# Designing a nanobody against ribosomal protein bS20c

Our target is small ribosomal subunit protein bS20c from Ochrophyta: MTNIKSAQKRVLIAKRNEIRNRKYKSMVKTYTKKYFVLIENHRTNPTQENLKLITHAEGVVFSKIDKAVKKNIFHKNTAARKKSQISMVIKKDLIKTN

Our starting nanobody, numbered sequentially along the chain, is: QVQLVESGGGLVQAGGSLRLSCTASGRTSSIYTMAWFRQAPGKERDRVSAISIFFDVTWYHDSVKGRFTISRDNAKNTVYLQMNSLKPEDTAVYYCAAIDENLRPKGGGYSYWGQGTQVTVSS

In silico complex, binder last:
């Protein structure tokens, strides 16, 4: 039998992790949304400036998703799906602007 | 509405430095990109540098790379353009511009523009 202090510690850790995970998921959603705003701006005004901002921002978003996998916040399949969805949007917009 | 105010322009000898400031005021919470443009007499307005406020990502025109640095103030709503190794061809009116995520882009893709600050680089 686990002692009562050990069980209480596990409950507190689980709660802290749940809050962290929810906050991190919300952060990934926000970064993704702001990234799509950059893409929309490029669609209406295609410039090398906008392409540079988009390319770097994509790296930031992918890094946040990868870190979520490392933290066991996302399953690797969820992360792969999100990245694939993001990549499809970029490819579609680049074809349209070219 | 957002207002952009540039300052820090002036006359400087070639090889010298200037630091331009642009302060945004008003409803600035949806501003996600700020930029510097310049326009020399008889020429079109050129993009100089830009910064994504949210991603903290910078862009520079090739003609200013290594000489100019765009940055943000820790105090928020202010961006700077540090201009080093200035050349006579850098002479122009420098404009601050911003993109609001909630407004439709017009022409140049920027929603708000400042009135400009003159930079003159003498030989």
């Amino acid at each position: 039998m686990t002692n009562i202090k050990s069980a209480q510690k596990r409950v507190l850790i689980a709660k802290r992790n749940e809050i962290r995970n929810r906050k991190y998921k919300s952060m990934v959603k926000t970064y993704t949304k702001k990234y799509f705003v950059l893409i929309e701006n490029h669609r209406t005004n295609p410039t090398q400036e906008n392409l540079k901002l988009i390319t770097h921002a994509e790296g930031v978003v992918f890094s946040k998703i990868d870190k979520a996998v490392k933290k066991n916040i996302f399953h690797k399949n969820t992360a792969a799906r999100k990245k694939s969805q993001i990549s499809m949007v970029i490819k579609k917009d680049l074809i349209k602007t070219n | 509405q957002v207002q952009l105010v540039e300052s820090g322009g002036g006359l400087v000898q070639a090889g010298g430095s200037l630091r331009l400031s642009c302060t945004a005021s008003g409803r600035t919470s949806s501003i996600y990109t700020m930029a510097w443009f310049r326009q020399a007499p008889g020429k079109e307005r050129d993009r100089v540098s830009a910064i994504s406020i949210f991603f903290d990502v910078t862009w520079y025109h090739d003609s200013v790379k290594g000489r100019f640095t765009i940055s943000r103030d820790n105090a928020k709503n202010t961006v700077y353009l540090q201009m080093n190794s200035l050349k006579p061809e850098d002479t122009a009116v420098y404009y601050c511009a911003a993109i609001d995520e909630n407004l439709r882009p017009k022409g140049g893709g920027y929603s708000y523009w400042g009135q400009g600050t003159q930079v003159t680089v003498s030989s």

Every structure and every effect on binding that we discuss comes from a prediction model, not from a laboratory test.

## 1. F54W + F55T + Y110F

We begin with F54W + F55T + Y110F, which the predictions suggest hurts binding. The binder's CDR2 gets a larger ring at 54 and a small polar side chain at 55, while CDR3 loses a hydroxyl. Neither this variant nor the starting design, our baseline, docks convincingly, so we have no contacts to explain the result.

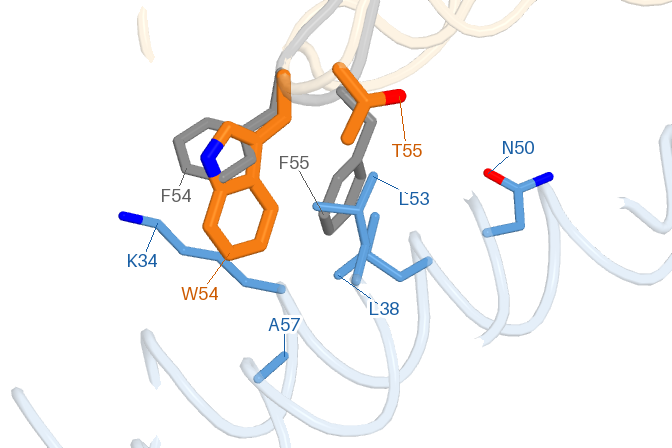
F54W and F55T near target Lys34, Leu38 and Leu53, with the old binder laid onto the new pose, old side chains in gray, new ones in orange and target residues in blue. These views use one predicted model apiece and draw its polar contacts as dashes; only those that persist from model to model count as bonds in the text.

## 2. T33I

With T33I, the baseline is predicted to remain the better binder. Isoleucine keeps threonine's branched shape in CDR1 but makes it hydrophobic. On its own, that does not produce a reliable pose.

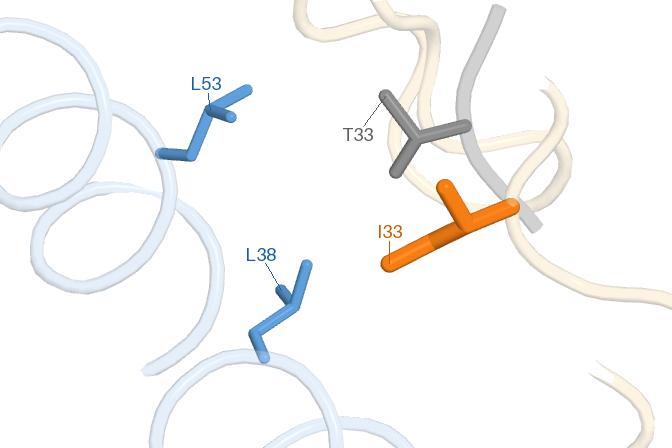
T33I with target Leu38 and Leu53.

## 3. G108P + Y110L

G108P + Y110L gives a modelled interface that is likely worse than the baseline's. Proline restricts the backbone of the binder's CDR3, and leucine replaces a ring that can hydrogen bond. The placement stays uncertain, so we cannot say which matters.

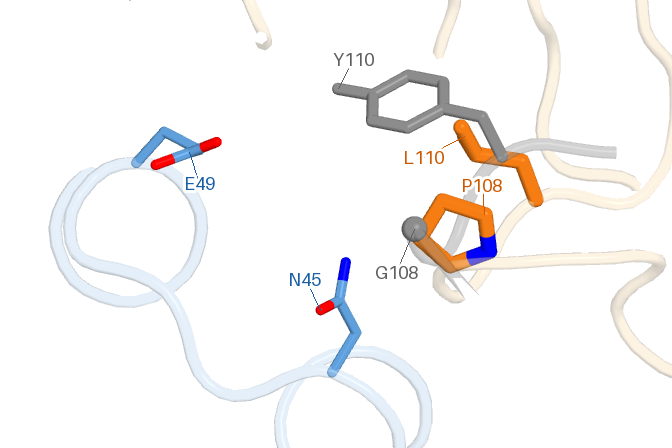
G108P and Y110L with target Asn45 and Glu49.

## 4. F54L + V57Q + Y110N

For F54L + V57Q + Y110N, the model expects binding to fall. The binder gives up two aromatic rings and gains two polar amides across CDR2 and CDR3. Again, there are no trustworthy contacts to interpret.

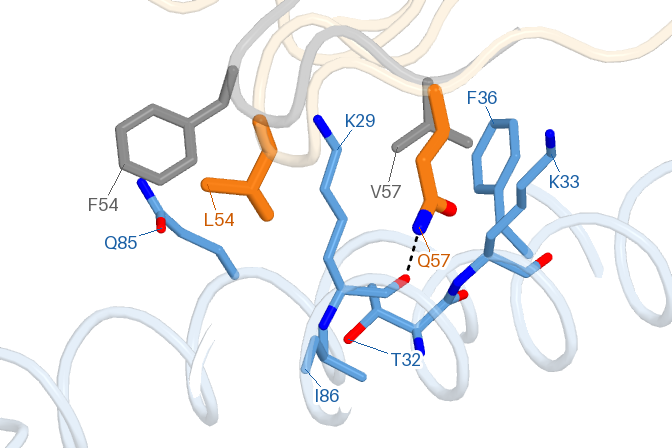
F54L and V57Q near target Lys33, Phe36 and Ile86, with the old binder laid onto the new pose.

## 5. S52Y + F55H + G109Q

S52Y + F55H + G109Q also seems to weaken predicted binding. It adds bulk at binder positions 52 in CDR2 and 109 in CDR3, and makes the ring at 55 polar. No dependable pose emerges to tell us why it does worse.

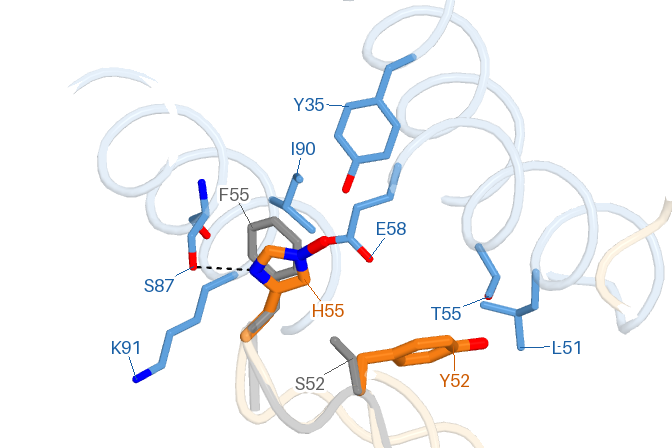
S52Y and F55H near target Tyr35, Leu51 and Ile90, with the old binder laid onto the new pose.

## 6. V57A + E101P

If we make V57A + E101P, the baseline is still expected to bind better. One mutation trims a CDR2 side chain, and the other swaps a negative charge in CDR3 for a rigid proline. The docking remains unresolved, and we cannot separate their effects here.

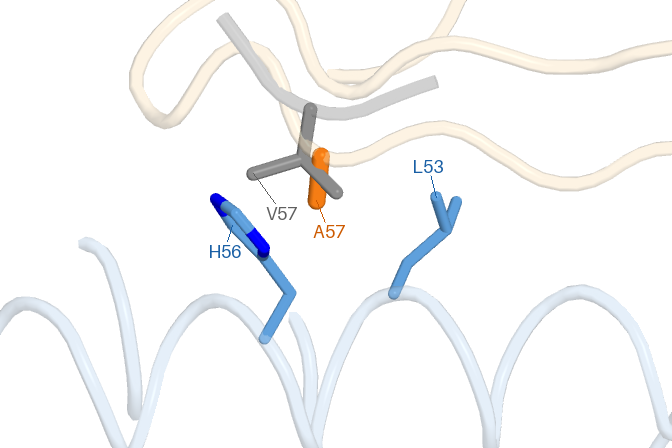
V57A with target Leu53 and His56.

## 7. P105E + G109Q

The interface computed for P105E + G109Q is likely poorer than the baseline's. Both mutations put long polar side chains into the binder's CDR3, but without a settled pose the cause is open.

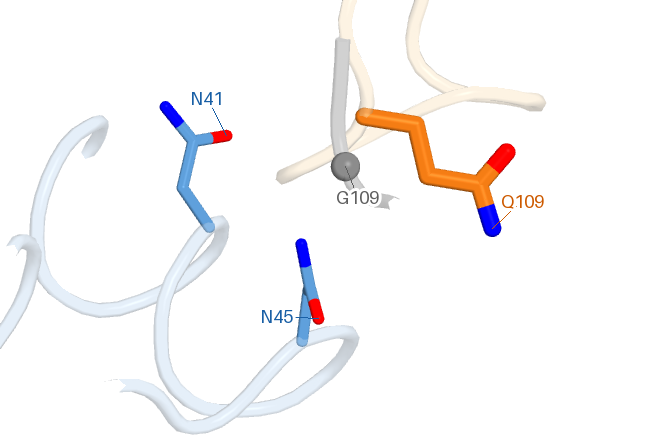
G109Q with target Asn41 and Asn45.

## 8. F54M

For F54M, the model expects weaker binding. A flexible hydrophobic chain replaces a flat ring in the binder's CDR2, and the nanobody still finds no convincing position on the target.

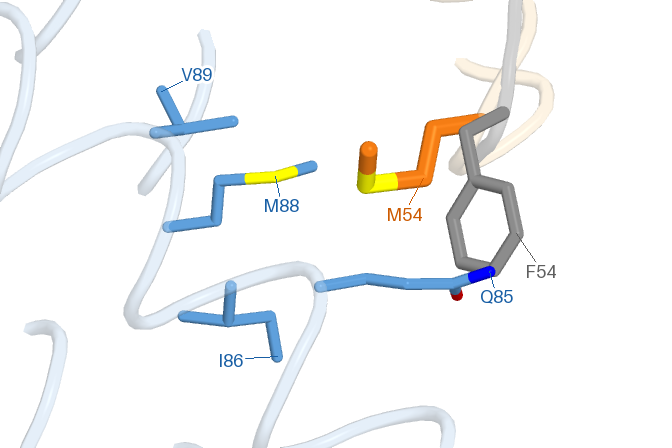
F54M near target Gln85, Ile86, Met88 and Val89, with the old binder laid onto the new pose.

## 9. V57A

V57A alone appears to help predicted binding, and it becomes our baseline. Now we have a pose to read. The binder's Ala57, in CDR2, rests against target Leu53 and His56. Valine branches right next to the backbone, so removing those branches may let the loop settle against this helix, although we have no reliable valine pose for comparison.

Recall that variant 6 had this same mutation plus E101P. In that setting, the proline evidently cancels the benefit.

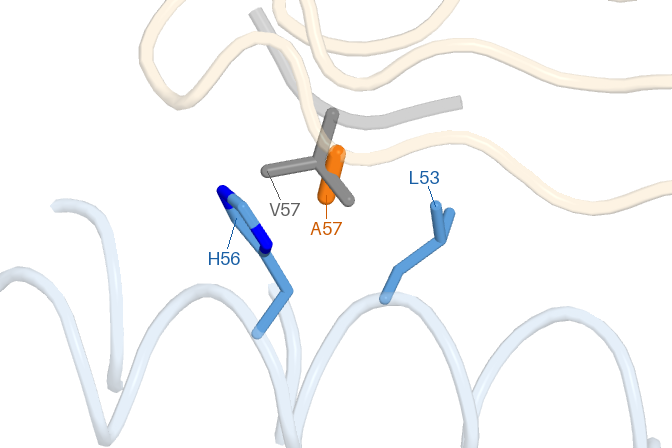
V57A with target Leu53 and His56.

## 10. F54L + F55M + G108M

With F54L + F55M + G108M, the baseline is predicted to be by far the better binder. Look at what these residues do in the baseline. The binder's Phe54 lies against target Thr30, Tyr31 and Lys34. Its neighbour Phe55 nestles among target Tyr31, Lys34, Tyr35, Leu38, Ala57, Val60 and Val61, and its backbone hydrogen bonds to target His56. The binder's Gly108 only grazes target Asn41, Thr44 and Asn45.

The variant has no reliable pose. Losing both rings is a plausible cause, but the added bulk at 108 could contribute too.

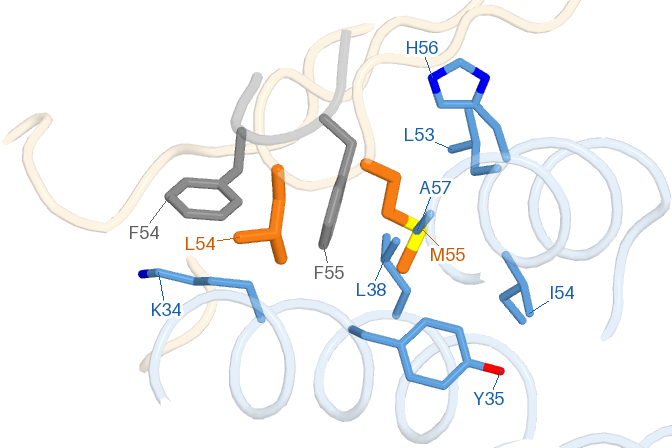
F54L and F55M near target Lys34, Tyr35, Leu38 and Ala57, with the variant laid onto the earlier design's pose.

## 11. F55V

F55V gives a modelled interface that is likely much worse than the baseline's. This time one mutation is enough to lose the pose. Valine is hydrophobic, but it is probably too short to span the patch running from target Tyr31 and Tyr35 across to Val60 and Val61. So being hydrophobic does not seem sufficient at binder position 55.

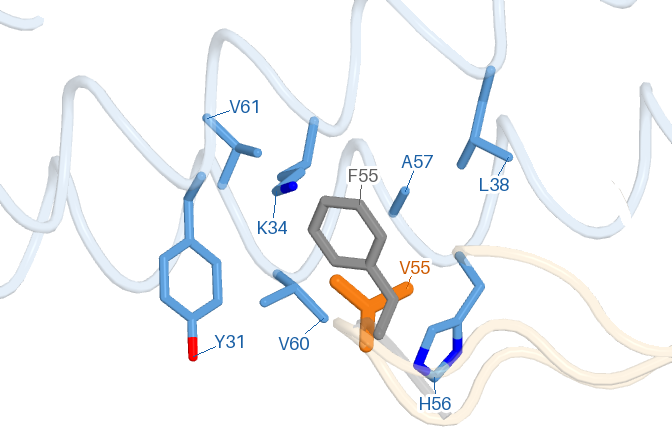
F55V near target Tyr31, Leu38, Val60 and Val61, with the variant laid onto the earlier design's pose.

## 12. Y32I + G107P

For Y32I + G107P, the model expects binding to rise, so we carry both forward. In the binder's CDR1, Tyr32 touches target Val37 and Leu38. Isoleucine keeps those contacts and adds target Lys34, whose long carbon chain can suit a nonpolar neighbour.

In CDR3, Gly107 brushes target Thr44 and Asn45, and proline brushes only Thr44. Nearby, the binder's Pro105 gains contact with target Glu40 and Thr44, while its Arg104 leaves Glu40. Better CDR1 packing or a stiffer CDR3 could explain the gain, and this pair cannot tell us which.

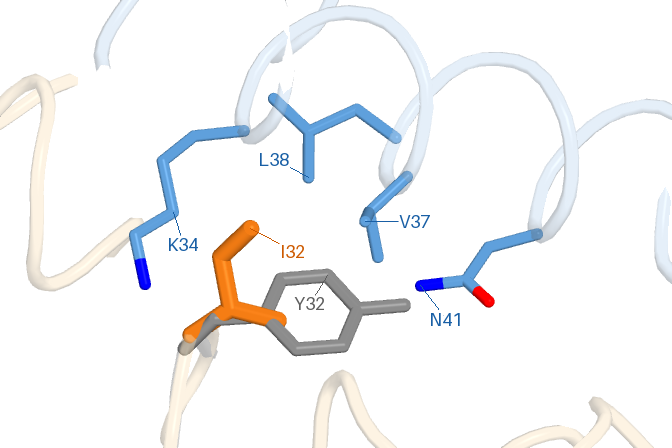
Y32I with target Lys34, Val37, Leu38 and Asn41.

## 13. T33I + S52A + E101P

T33I + S52A + E101P seems to strengthen predicted binding, and it becomes the new baseline. The binder's Thr33 makes only glancing contact with target Leu38, Glu49 and Leu53, whereas Ile33 packs against both leucines. Binder position 52 goes from a serine skimming target Leu53 to an alanine resting on Leu38. Two hydroxyls thus give way to nonpolar groups beside a hydrophobic surface, which is a plausible source of the gain.

In CDR3, Pro101 keeps the contact with target Val37 but gives up Glu101's packing and salt bridge with target Lys34. Other contacts shift too. The binder's Ile32 reaches target Asn41, its Trp59 meets target Leu53, and its Pro105 leaves target Glu40. The backbone hydrogen bond to target His56 passes from binder Phe55 to binder Thr58, which releases target Lys52.

Notice that T33I and E101P both appeared in unsuccessful variants earlier. Their effects may depend on the surrounding sequence, and we cannot credit any one of these three mutations.

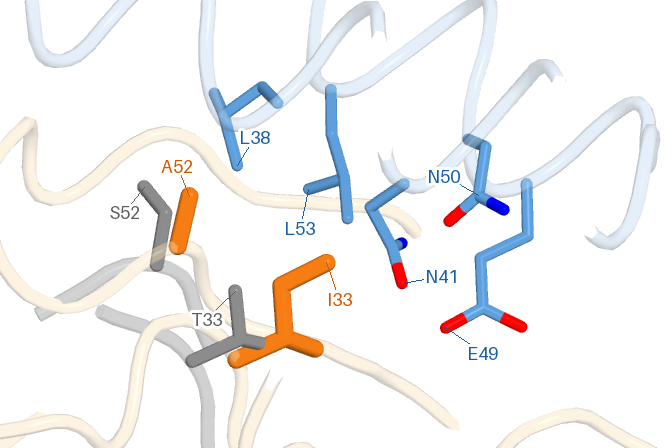
T33I and S52A with target Leu38, Asn41, Glu49, Asn50 and Leu53.

## 14. F55S

If we make F55S, the baseline is expected to bind far better. The binder's Phe55 still covers the patch formed by target Tyr31, Tyr35, Leu38 and their neighbours, and with serine the pose is no longer credible. A small polar side chain presumably leaves that surface unfilled. Even with the other mutations in place, the design appears to depend on this ring.

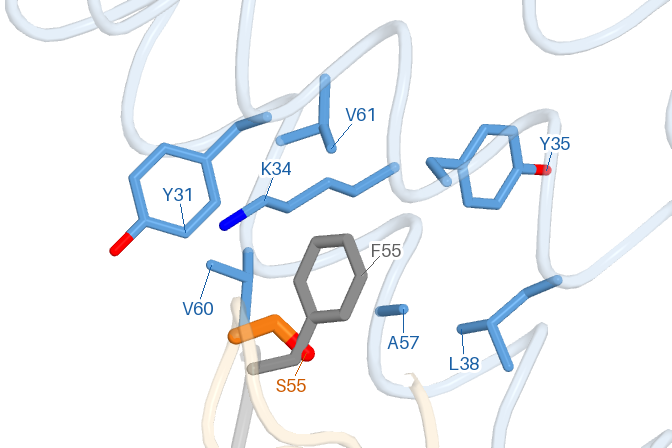
F55S with target Tyr31, Tyr35, Leu38, Val60 and Val61.

## 15. A57Q

The predicted interface for A57Q is about as good as the baseline's, so we keep alanine. The binder's Ala57 touches target His56, while Gln57 touches target Leu38 in a different pose. Small size is therefore not the whole story here. Like alanine, glutamine lacks valine's branch next to the backbone, which may matter, but the changed pose makes that comparison tentative.

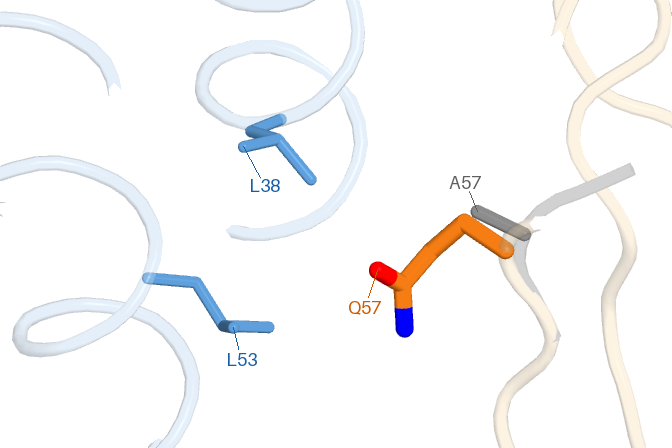
A57Q with target Leu38 and Leu53, with the old binder laid onto the new pose.

## 16. G109N

For G109N, the model expects binding to hold roughly steady, and the baseline stays. The binder's Gly109, in CDR3, just grazes target Asn45, and asparagine finds no consistent partner. Elsewhere, binder Pro107 settles against target Thr44, binder Pro101 leaves target Val37, and binder Lys65 approaches the like-charged target Lys52. These shifts may offset one another, and position 109 itself seems peripheral.

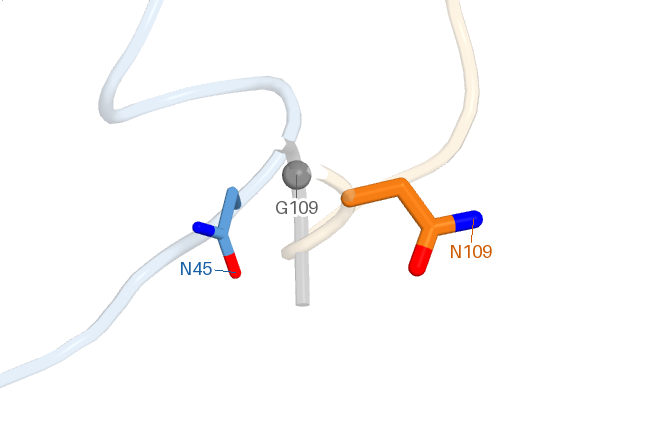
G109N with target Asn45.

## 17. I33F + D56E + G109L

I33F + D56E + G109L seems to hurt predicted binding badly, and we leave it behind. In the baseline, the binder's Ile33 sits against target Leu38 and Leu53, while its Asp56 and Gly109 only brush target His56 and Asn45, respectively. All three side chains grow, and no reliable pose remains. Phenylalanine may be too bulky beside the two leucines, but the other mutations could share the blame.

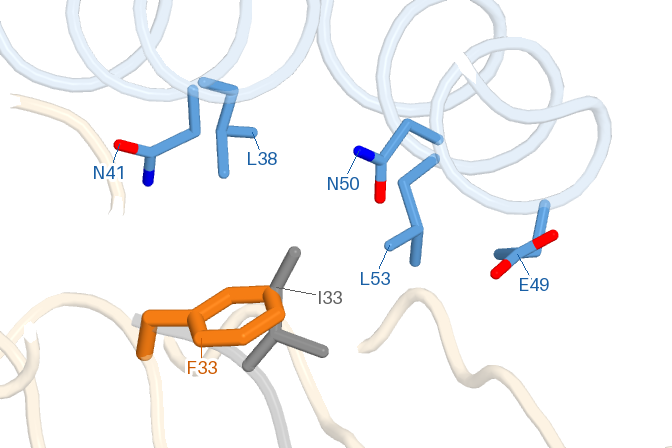
I33F with target Leu38, Asn41, Glu49, Asn50 and Leu53.

## What this target wants from a binder

Our best design is variant 13, which carries Y32I + T33I + S52A + V57A + E101P + G107P: QVQLVESGGGLVQAGGSLRLSCTASGRTSSIIIMAWFRQAPGKERDRVSAIAIFFDATWYHDSVKGRFTISRDNAKNTVYLQMNSLKPEDTAVYYCAAIDPNLRPKPGGYSYWGQGTQVTVSS

It is predicted to bind far better than the starting nanobody, though the modelled interface is only moderately confident.

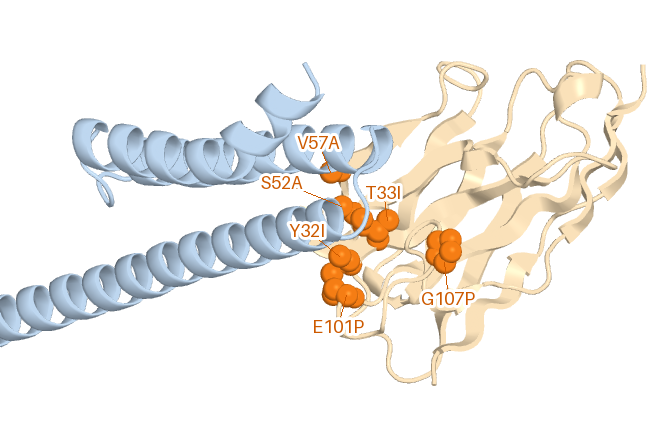
The whole final complex, with the target in pale blue, the binder in pale orange and the side chains that differ from the start as orange spheres.

The predictions favor a mostly hydrophobic grip on the target's helices. The clearest requirement is a large nonpolar side chain at binder position 55, where phenylalanine covers target Tyr31, Tyr35, Leu38, Val60 and their neighbours. Binder Phe54 extends that contact to target Thr30, Tyr31 and Lys34, and every variant that replaces it does worse.

Around target Val37, Leu38 and Leu53, the predictions favor isoleucines at binder positions 32 and 33 and alanine at 52, though these arrive only in combinations. At binder position 57, alanine is favored over valine, and glutamine is tolerated in another pose. The binder's Trp59 lies against target Glu49, Lys52 and Leu53, and in CDR3 its Ile99, Pro101 and Pro105 meet target Asn41, Val37 and Thr44, respectively.

Polar contacts complete the modelled interface. Target Glu49 forms a salt bridge with the binder's framework Arg47 and a hydrogen bond with its Tyr110. Binder Thr58 and Gly108 make backbone hydrogen bonds with target His56 and Asn45. None of these is tested in isolation.

Above all, the predictions argue against shrinking Phe55. More tentatively, they argue against removing the ring at binder position 54, restoring valine at 57, or adding bulk at 33.